# Reshaping a minibinder against a von Hippel-Lindau beta domain

The surface this binder covered was made mostly of beta strands and the loops bordering them, with aromatic rings, cysteines and threonines lying among charged side chains. It belongs to a von Hippel-Lindau disease tumour suppressor beta domain-containing protein from Timema, and the sequence used may be just one domain of that protein.

Target sequence: MAHNTHTPPKICSQNCDQRSYIRFCNTTERSVKVFWVNYEGKYVLYRVLPPCTHFDTDSFVTHPWVFVDAVTQERLVVNQEEVFYPQPMIMRSDNRTYRNCIFITLPLYSLKEIALQVVRNNIVRREGVYRLVHIEDVYRLEIPVVLQKELIAAIHKSAAVLATTET

Starting binder sequence: MTARERSEYILRNPDLYSKTAVRIARFILMFADEEGDDGLGLPVRDEPRDESGLTPMDRLELAAAARRAR

Folding the sequences together gives this model.
């Protein structure tokens, strides 16, 4: 018997009561589709941002924005959230308004999730010999280089131990 | 420590930070140099207008007004 499916709440723009001035910055090496979610919950493409570029737009606090990798269609994030809601405009002491810089990033994975992916993908056993493959995939992880180096070292150490025990 | 100072530290020590953090630091310093700001929000600038004289904000406001008029 089929079970009921869960439908998440639909997001949409609600009003134009509070303005927000935004600078979207693509911090990734991906081309990013920047979508405004309209009053009917439909995605409206505003810009395809090349890697490491930015663009300015004006919006409103209740207006959701979403970001999609133009090639893979994977969702990208702002402050680790897939849906960005603009902040109210900021008035400084000089009575000028300022743009909020918003950084579009790849999602972060926990170190445990990364370690499991590396183990699963990089250790292959063939005819009694463990083989390390795709080690360069660690450099694609969005973790500090120091941690990337530590992970590489741990993988190499494990592979070396396995090789000596198979002699 | 200001956003500028933090960004300068990150770029001097990039191996301690993710590629994303380094790219953000570059954006912050680029904007601070252009605007003279210490890395807080940036001043609102004039936006390009289309052939009808409308900005992107004008278009959002018109869409909202048309929706309310129905």
């Amino acid at each position: 018997m089929a079970h009921n499916t869960h439908t998440p709440p639909k997001i949409c723009s609600q009003n134009c009561d509070q303005r927000s001035y935004i600078r979207f910055c693509n911090t990734t090496e991906r081309s990013v589709k920047v979508f405004w979610v309209n009053y009917e919950g439909k995605y409206v493409l505003y810009r395809v941002l090349p890697p490491c570029t930015h663009f300015d737009t004006d919006s409103f606090v209740t207006h959701p924005w979403v970001f999609v990798d133009a090639v893979t269609q994977e969702r990208l994030v702002v402050n680790q959230e897939e849906v960005f809601y603009p902040q109210p405009m900021i008035m400084r002491s000089d009575n000028r308004t300022y743009r909020n810089c918003i950084f579009i990033t790849l999602p972060l994975y926990s170190l445990k999730e990364i370690a499991l992916q590396v183990v699963r993908n990089n250790i292959v056993r063939r005819e009694g010999v463990y083989r390390l493959v795709h080690i360069e995939d660690v450099y694609r992880l969005e973790i500090p280089v120091v941690l990337q180096k530590e992970l590489i070292a741990a993988i190499h150490k494990s592979a070396a131990v396995l090789a000596t025990t198979e002699t | 420590m200001t956003a500028r100072e933090r960004s300068e530290y990150i770029l001097r020590n990039p191996d301690l930070y993710s590629k994303t953090a380094v790219r953000i630091a570059r954006f912050i310093l680029m904007f601070a140099d252009e605007e003279g700001d210490d890395g807080l929000g940036l001043p609102v600038r004039d936006e390009p207008r289309d052939e009808s004289g409308l900005t992107p904000m004008d278009r959002l406001e018109l869409a909202a007004a048309a929706r309310r008029a129905r």

The 70-residue minibinder began with its second helix against target T27 and F103, a short strand alongside target Y98 and R99, and its third helix near target Y21 and F60. Each round made one or two substitutions in the incumbent, meaning the best design so far. All structures and binding outcomes here came from computation, and none was measured in an experiment.

## Round 1: E34->P

E34->P was predicted to diminish binding. Binder E34, in the second helix, had no lasting contact with the target, yet the proline variant could not be placed with confidence. Proline lacks the amide hydrogen that helical hydrogen bonding needs, so it may have distorted a helix that carried interface residues.

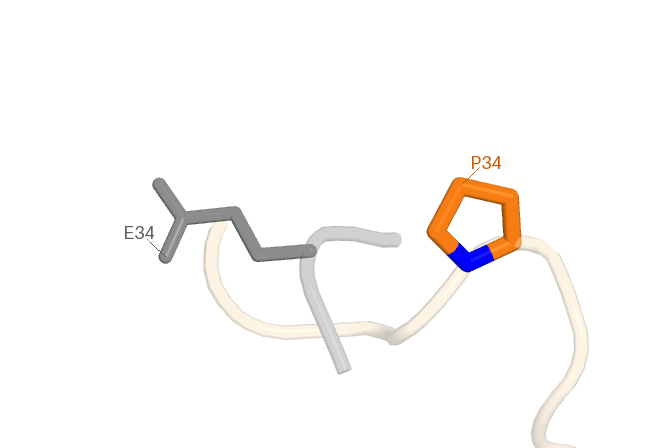
E34->P laid onto the earlier pose, with the old side chain gray and the new one orange; target residues, blue in close-ups, are too distant to appear here. These views use one predicted model apiece and draw its polar contacts as dashes; some don't hold up in repeat predictions, and the text doesn't count them.

## Round 2: I24->S/E47->N

With I24->S/E47->N, predicted affinity decreased sharply. Binder I24, in the second helix, had rested against target T27 and F103, while loop residue E47 had formed a salt bridge with target R99 close to the like charge of target D58. The variant had no reliable bound arrangement. Serine probably gave up a useful hydrophobic contact, although the loss of the glutamate's charge could also have mattered.

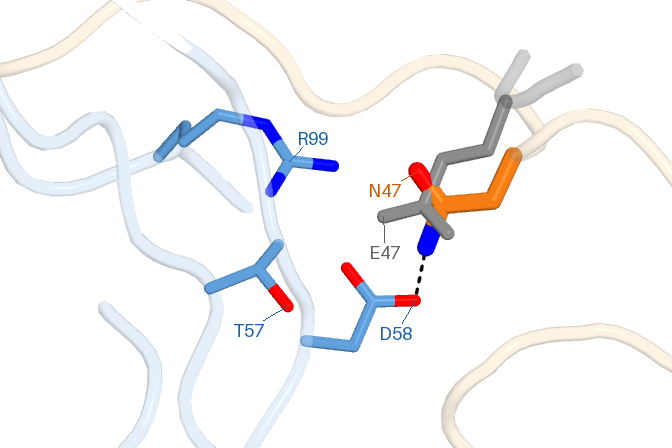
E47->N beside target T57, D58 and R99.

## Round 3: D15->M/I24->F

The predicted effect of D15->M/I24->F was strongly negative. In the incumbent, binder loop residue D15 had touched target V145 and shared a backbone hydrogen bond with it, while I24 met target T27 and F103. The variant's placement was too uncertain to read new contacts. Phenylalanine kept position 24 hydrophobic but may have had an unsuitable shape, though its effect could not be separated from the methionine's.

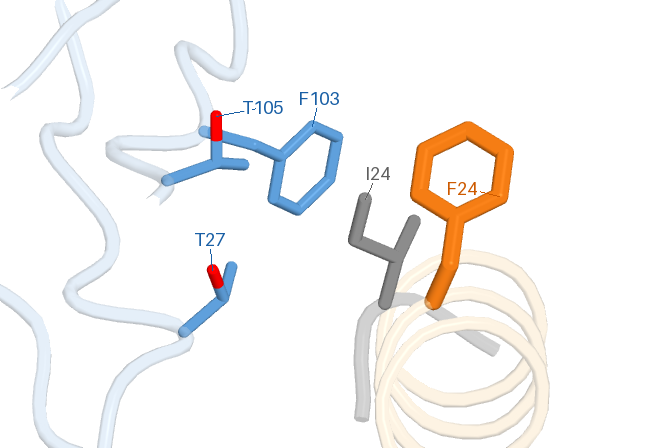
I24->F laid onto the earlier pose, with target T27, F103 and T105.

## Round 4: R23->N

R23->N was predicted to boost binding, and the variant became the incumbent. From the second helix, binder R23 had leaned on target T27 and E29, making a hydrogen bond to the T27 backbone and a salt bridge with E29. Asparagine kept the interactions with T27 and let go of E29.

The binder also shifted, bringing its P43 against target R96 and its V44 against target R99. A short polar side chain apparently sufficed for the hydrogen bond, and it may have let the binder settle more favorably.

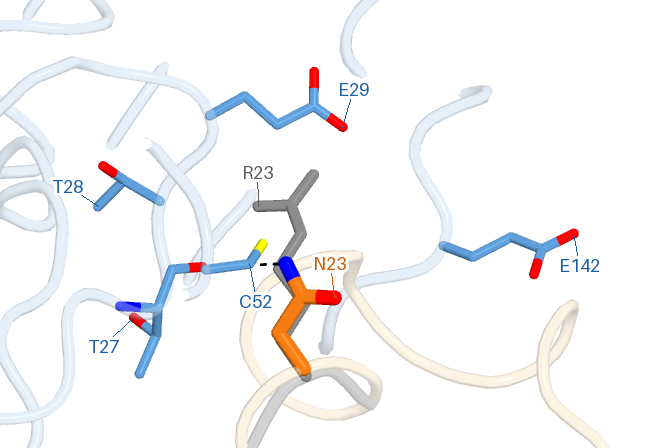
R23->N with target T27, T28, E29, C52 and E142.

## Round 5: I24->W/P43->A

Predicted binding was greatly reduced by I24->W/P43->A. Binder I24 had lain against target T27 and F103, and P43, in the strand, against target R96 and Y98. No trustworthy model of the new complex emerged. Serine, phenylalanine and tryptophan at position 24 had all accompanied large losses, suggesting a preference for a medium aliphatic side chain, although each had come with a second substitution.

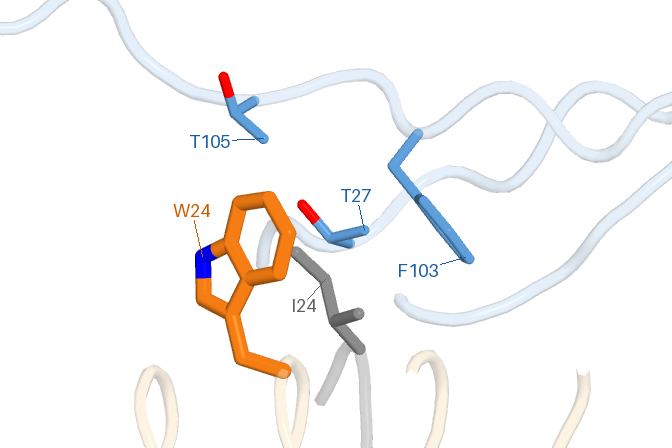
I24->W laid onto the earlier pose, near target T27, F103 and T105.

## Round 6: L40->I/A64->L

L40->I/A64->L was predicted to be deleterious. Binder L40, in the loop before the strand, had only grazed target R92, R99 and C101, and isoleucine made similarly faint contact with target R92 and Y98. Position 64, in the third helix, had no steady partner in either design. Binder V44 lost its contact with target R99, so the beta-branched isoleucine may have disturbed the neighboring strand, but the contacts gave no firm explanation.

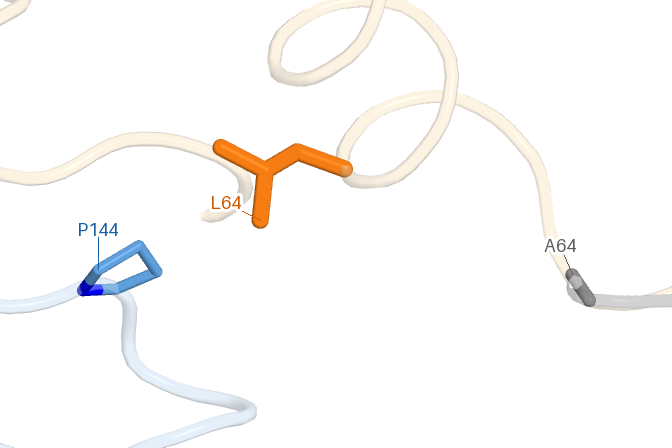
A64->L near target P144, with the old binder laid onto the new pose.

## Round 7: K19->R/G41->I

Predicted affinity increased with K19->R/G41->I, and both substitutions were carried forward. Binder K19, in the second helix, had formed a salt bridge with target E29, which arginine only brushed in this model. In the strand, G41 had scarcely reached the target, whereas isoleucine nestled against target I90, R92 and Y98.

Nearby, binder L40 gained a backbone hydrogen bond with target C101 and a contact with target F103, and binder L42 met target C101. Isoleucine favors strand geometry and offers hydrophobic surface that glycine lacks, making it a plausible contributor, though it was not tested alone.

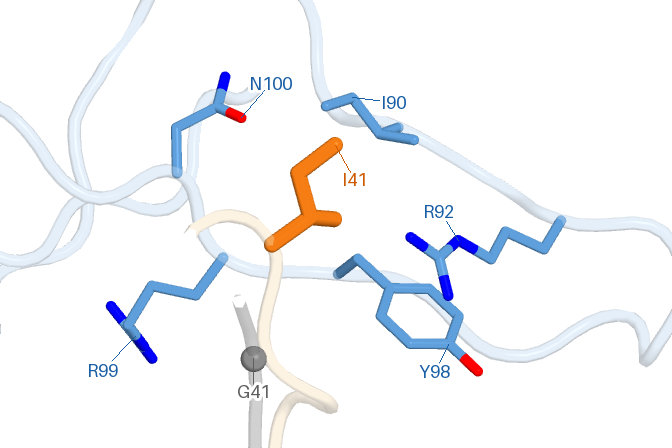
G41->I among target I90, R92, Y98, R99 and N100, with the old binder laid onto the new pose.

## Round 8: F27->Y/E61->F

F27->Y/E61->F was predicted to diminish binding severely. Binder F27, in the second helix, had covered a patch including target C25, T27, C52, H54 and F103. Tyrosine kept most of that coverage and added hydrogen bonds to the backbone of target N26, C52 and T53. In the third helix, position 61 traded its salt bridge with target R19 for contacts with target W36, Y46, H63 and W65, while staying against F60.

Meanwhile, binder M57 lost touch with target D58 and F60. The larger rings may have displaced useful neighbors, a reminder that new contacts need not add up to a better interface.

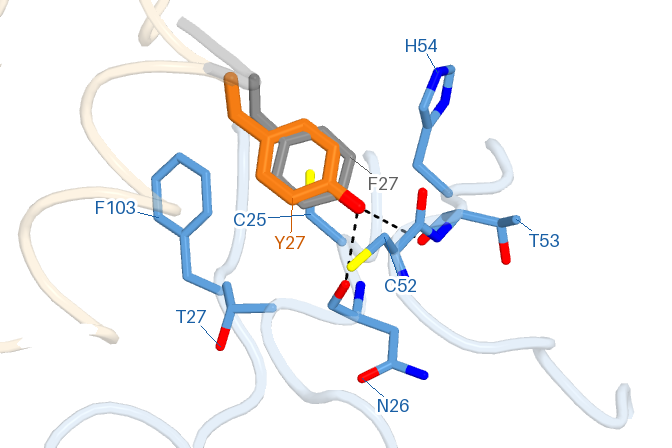
F27->Y with target C25, N26, T27, C52, T53, H54 and F103.

## Round 9: F27->M/E47->L

For F27->M/E47->L the predicted effect was positive, and the pair joined the incumbent. Methionine covered less than the phenylalanine had, touching target C52 and T53. Binder E47 had sat near the negative charge of target D58, whereas leucine lay against target D56, T57, D58 and R99. Binder L60 also gained contacts with target W36 and S59, and its backbone formed a hydrogen bond to target Y39.

Relief of charge repulsion was a reasonable explanation, but the flexible methionine might also have eased the fit.

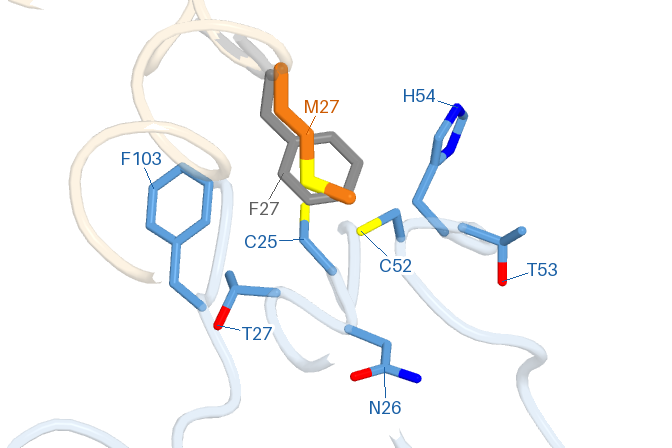
F27->M with target C25, N26, T27, C52, T53, H54 and F103.

## Round 10: E35->D/L40->F

E35->D/L40->F reduced predicted binding. Aspartate, in the second helix, preserved the glutamate's salt bridge with target R23. Phenylalanine likewise kept the leucine's backbone hydrogen bond with target C101 and its contact with target F103. With the same partners on both sides of the comparison, the contacts did not explain the loss.

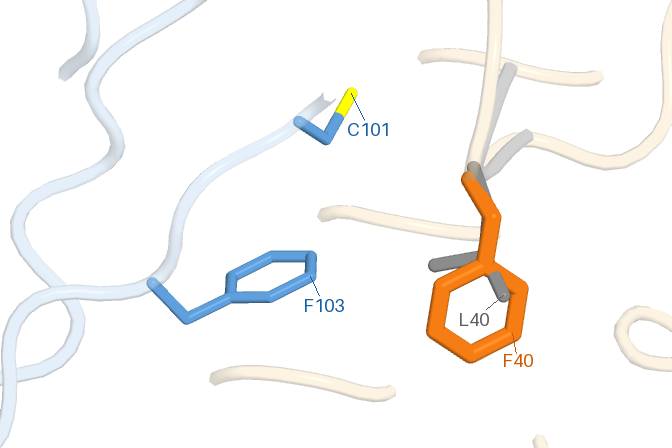
L40->F beside target C101 and F103.

## Round 11: M57->F/D58->E

M57->F/D58->E was predicted to be beneficial, and this design took over as the incumbent. Binder M57, in the third helix, had contacted target R19, Y21, D58 and F60. Phenylalanine retained them all and added target S59, while binder position 58 stayed without a regular partner.

Binder P56 now reached target D58, and binder R59 formed a hydrogen bond to target Y46, although binder I41 slipped away from target I90. An aromatic ring plausibly suited a patch lined by tyrosine and phenylalanine. Glutamate also favors helices more than aspartate does, so either substitution could have helped.

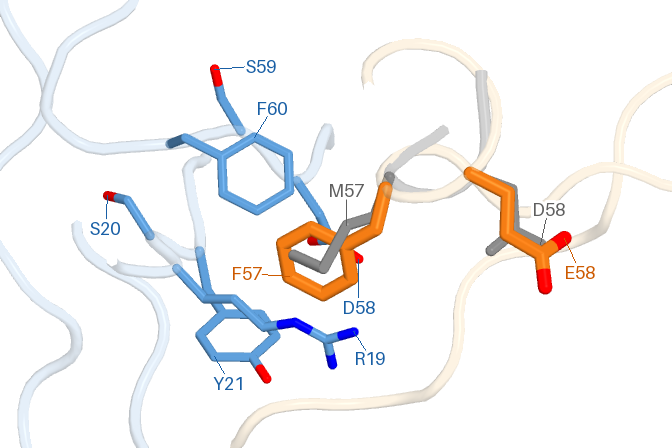
M57->F/D58->E with target R19, S20, Y21, D58, S59 and F60.

## Round 12: E61->D

Predicted affinity decreased steeply with E61->D. Binder E61 had rested against target C16 and F60, whereas aspartate formed a hydrogen bond to target Y39 instead. The salt bridge between binder R70 and target E40 also disappeared. Because the charge was unchanged, glutamate's reach or its helix preference probably mattered. Together with round 8, this hinted that position 61 was sensitive to side-chain shape.

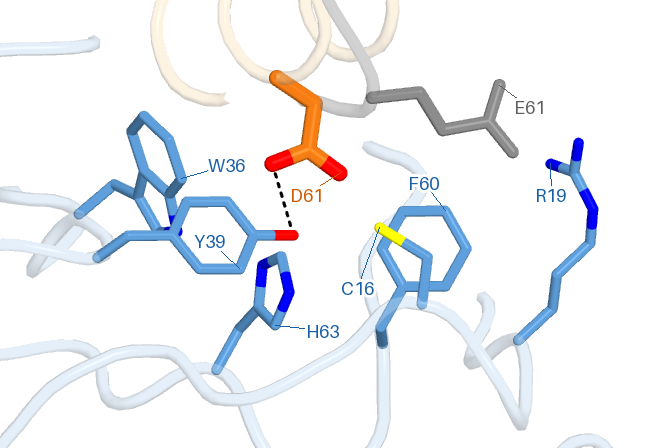
E61->D among target C16, R19, W36, Y39, F60 and H63.

## Round 13: D46->E

D46->E left predicted binding essentially unchanged, so the incumbent stayed. Neither acid at this binder loop position engaged the target consistently. Elsewhere, binder I41 regained target I90 while binder L47 lost target D58. The same difference in length that had mattered at position 61 seemed harmless away from the contact surface.

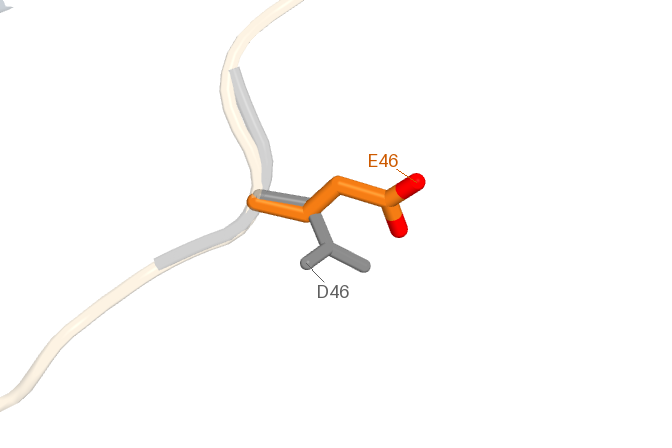
D46->E, with no target residue close enough to be drawn.

## Round 14: R59->W

R59->W was predicted to be highly deleterious. Binder R59, in the third helix, had lain along target Y46 and formed a hydrogen bond to it, while tryptophan found no stable partner. Binder P56 also lost target D58, and the backbone of binder L60 lost its hydrogen bond to target Y39. The rigid ring apparently could not reproduce arginine's flexible reach and polar tip.

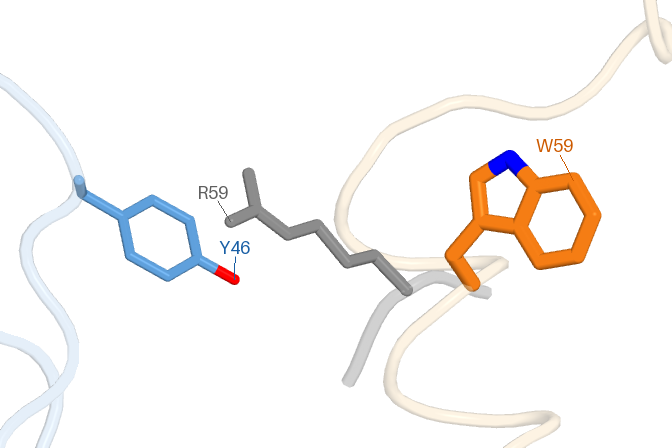
R59->W beside target Y46.

## Round 15: L60->M

The predicted effect of L60->M was about neutral, and leucine was retained. Binder L60, in the third helix, had fitted against target W36, S59, F60 and H63, with a backbone hydrogen bond to target Y39. Methionine kept all of this and extended to target Y46 and W65. Binder E61 gained a salt bridge with target R19, but binder R59 no longer lay against target Y46. This aromatic pocket seemed to accept either hydrophobic side chain.

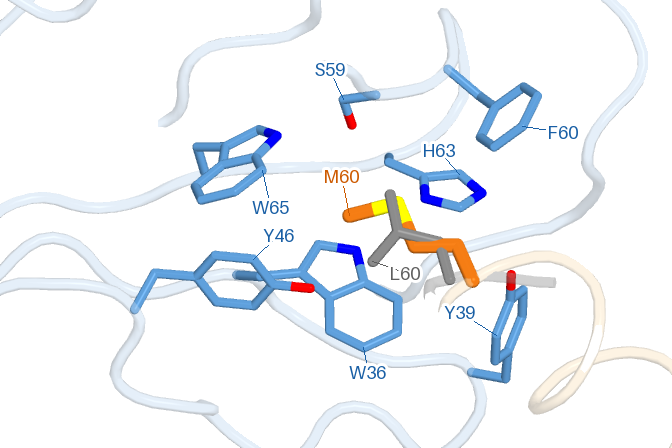
L60->M among target W36, Y39, Y46, S59, F60, H63 and W65.

## Round 16: F31->L/L40->A

After F31->L/L40->A, predicted binding was reduced. Binder F31, in the second helix, had spanned target R23, C25, H54 and C101, but leucine reached only H54. Alanine at position 40 kept the backbone hydrogen bond with target C101 and lost the contact with target F103. Binder I24 and M27 found some new partners, while binder N23 lost its hydrogen bond to target T27. Shrinking both side chains probably left this part of the target less well covered.

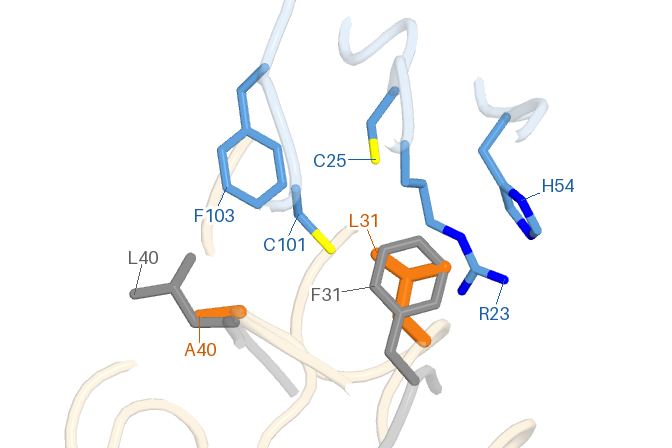
F31->L/L40->A with target R23, C25, H54, C101 and F103.

## Round 17: I41->F

I41->F was predicted to be roughly neutral and was not adopted. In the incumbent, binder I41 touched target Y98, and phenylalanine reached target I90 and R92 as well. However, binder V44 lost its backbone hydrogen bond with target T97. The wider side-chain contact may have been offset by poorer backbone pairing.

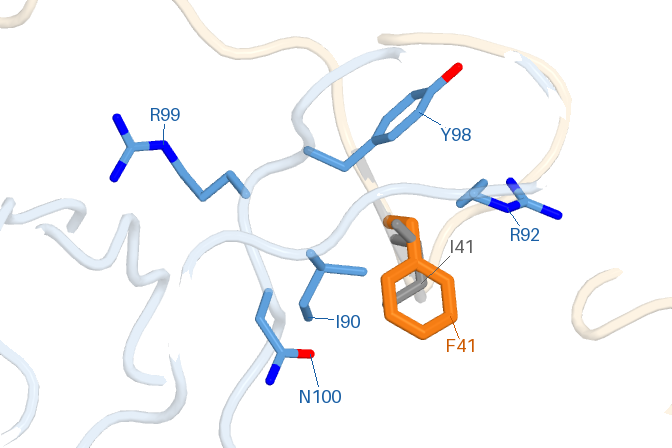
I41->F among target I90, R92, Y98, R99 and N100.

## Round 18: V44->Y/P56->Y

V44->Y/P56->Y brought a large decrease in predicted affinity. Binder loop residue V44 had tucked against target Y21, T97, Y98 and R99 while pairing with the T97 backbone, and P56, in the third helix, had touched target D58. Neither tyrosine held a steady contact. The binder moved, its F57 leaving target R19 and Y21 and its R59 losing the hydrogen bond to target Y46. One or both rings were probably too bulky for the earlier arrangement.

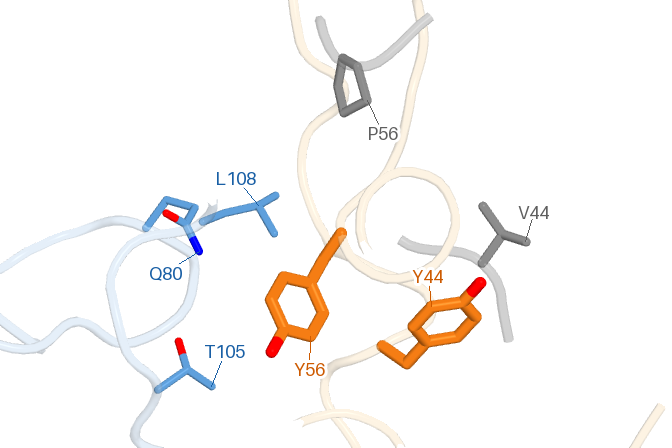
V44->Y/P56->Y with target Q80, T105 and L108, with the old binder laid onto the new pose.

## The design with K19->R/R23->N/F27->M/G41->I/E47->L/M57->F/D58->E

The best design overall was the one established in round 11, which also carried the substitutions from rounds 4, 7 and 9. Its predicted binding was greatly improved over the start, and its interface was modelled with confidence.

Final binder sequence: MTARERSEYILRNPDLYSRTAVNIARMILMFADEEGDDGLILPVRDLPRDESGLTPFERLELAAAARRAR

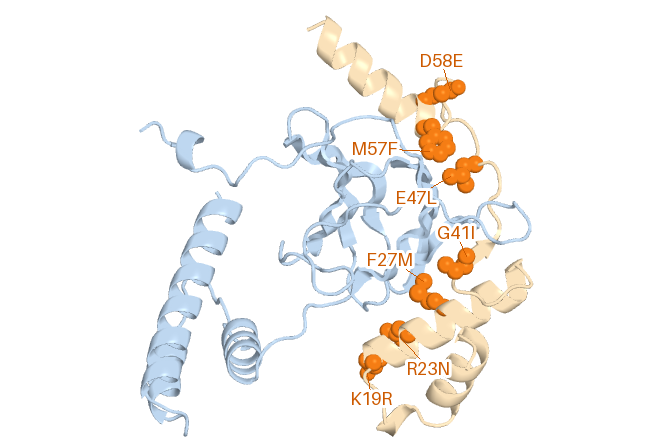
The whole final complex, with the target pale blue, the binder pale orange and the side chains that differ from the start shown as orange spheres.

## What this target wants from a binder

Along the binder's second helix, the predictions favored a short polar asparagine at 23 for the backbone of target T27, followed by hydrophobic cover for the area around target C25 and F103. That meant isoleucine at 24, methionine at 27 and phenylalanine at 31. In and around the strand, they favored backbone pairing with target T97, R99 and C101, supported by aliphatic residues at binder positions 40, 42 and 44 and by isoleucine or phenylalanine at 41. The preferred design had leucine rather than an acid at 47, beside target D58.

In the third helix, the predictions favored phenylalanine at 57 and leucine or methionine at 60 against the target's aromatic residues, arginine at 59 for target Y46, and glutamate at 61. They disfavored proline at 34, tryptophan at 59 and aspartate at 61, each tested alone. Paired substitutions gave less certain warnings against serine or aromatic rings at 24, replacing leucine at 40, shrinking 31, and placing tyrosines at 44 and 56.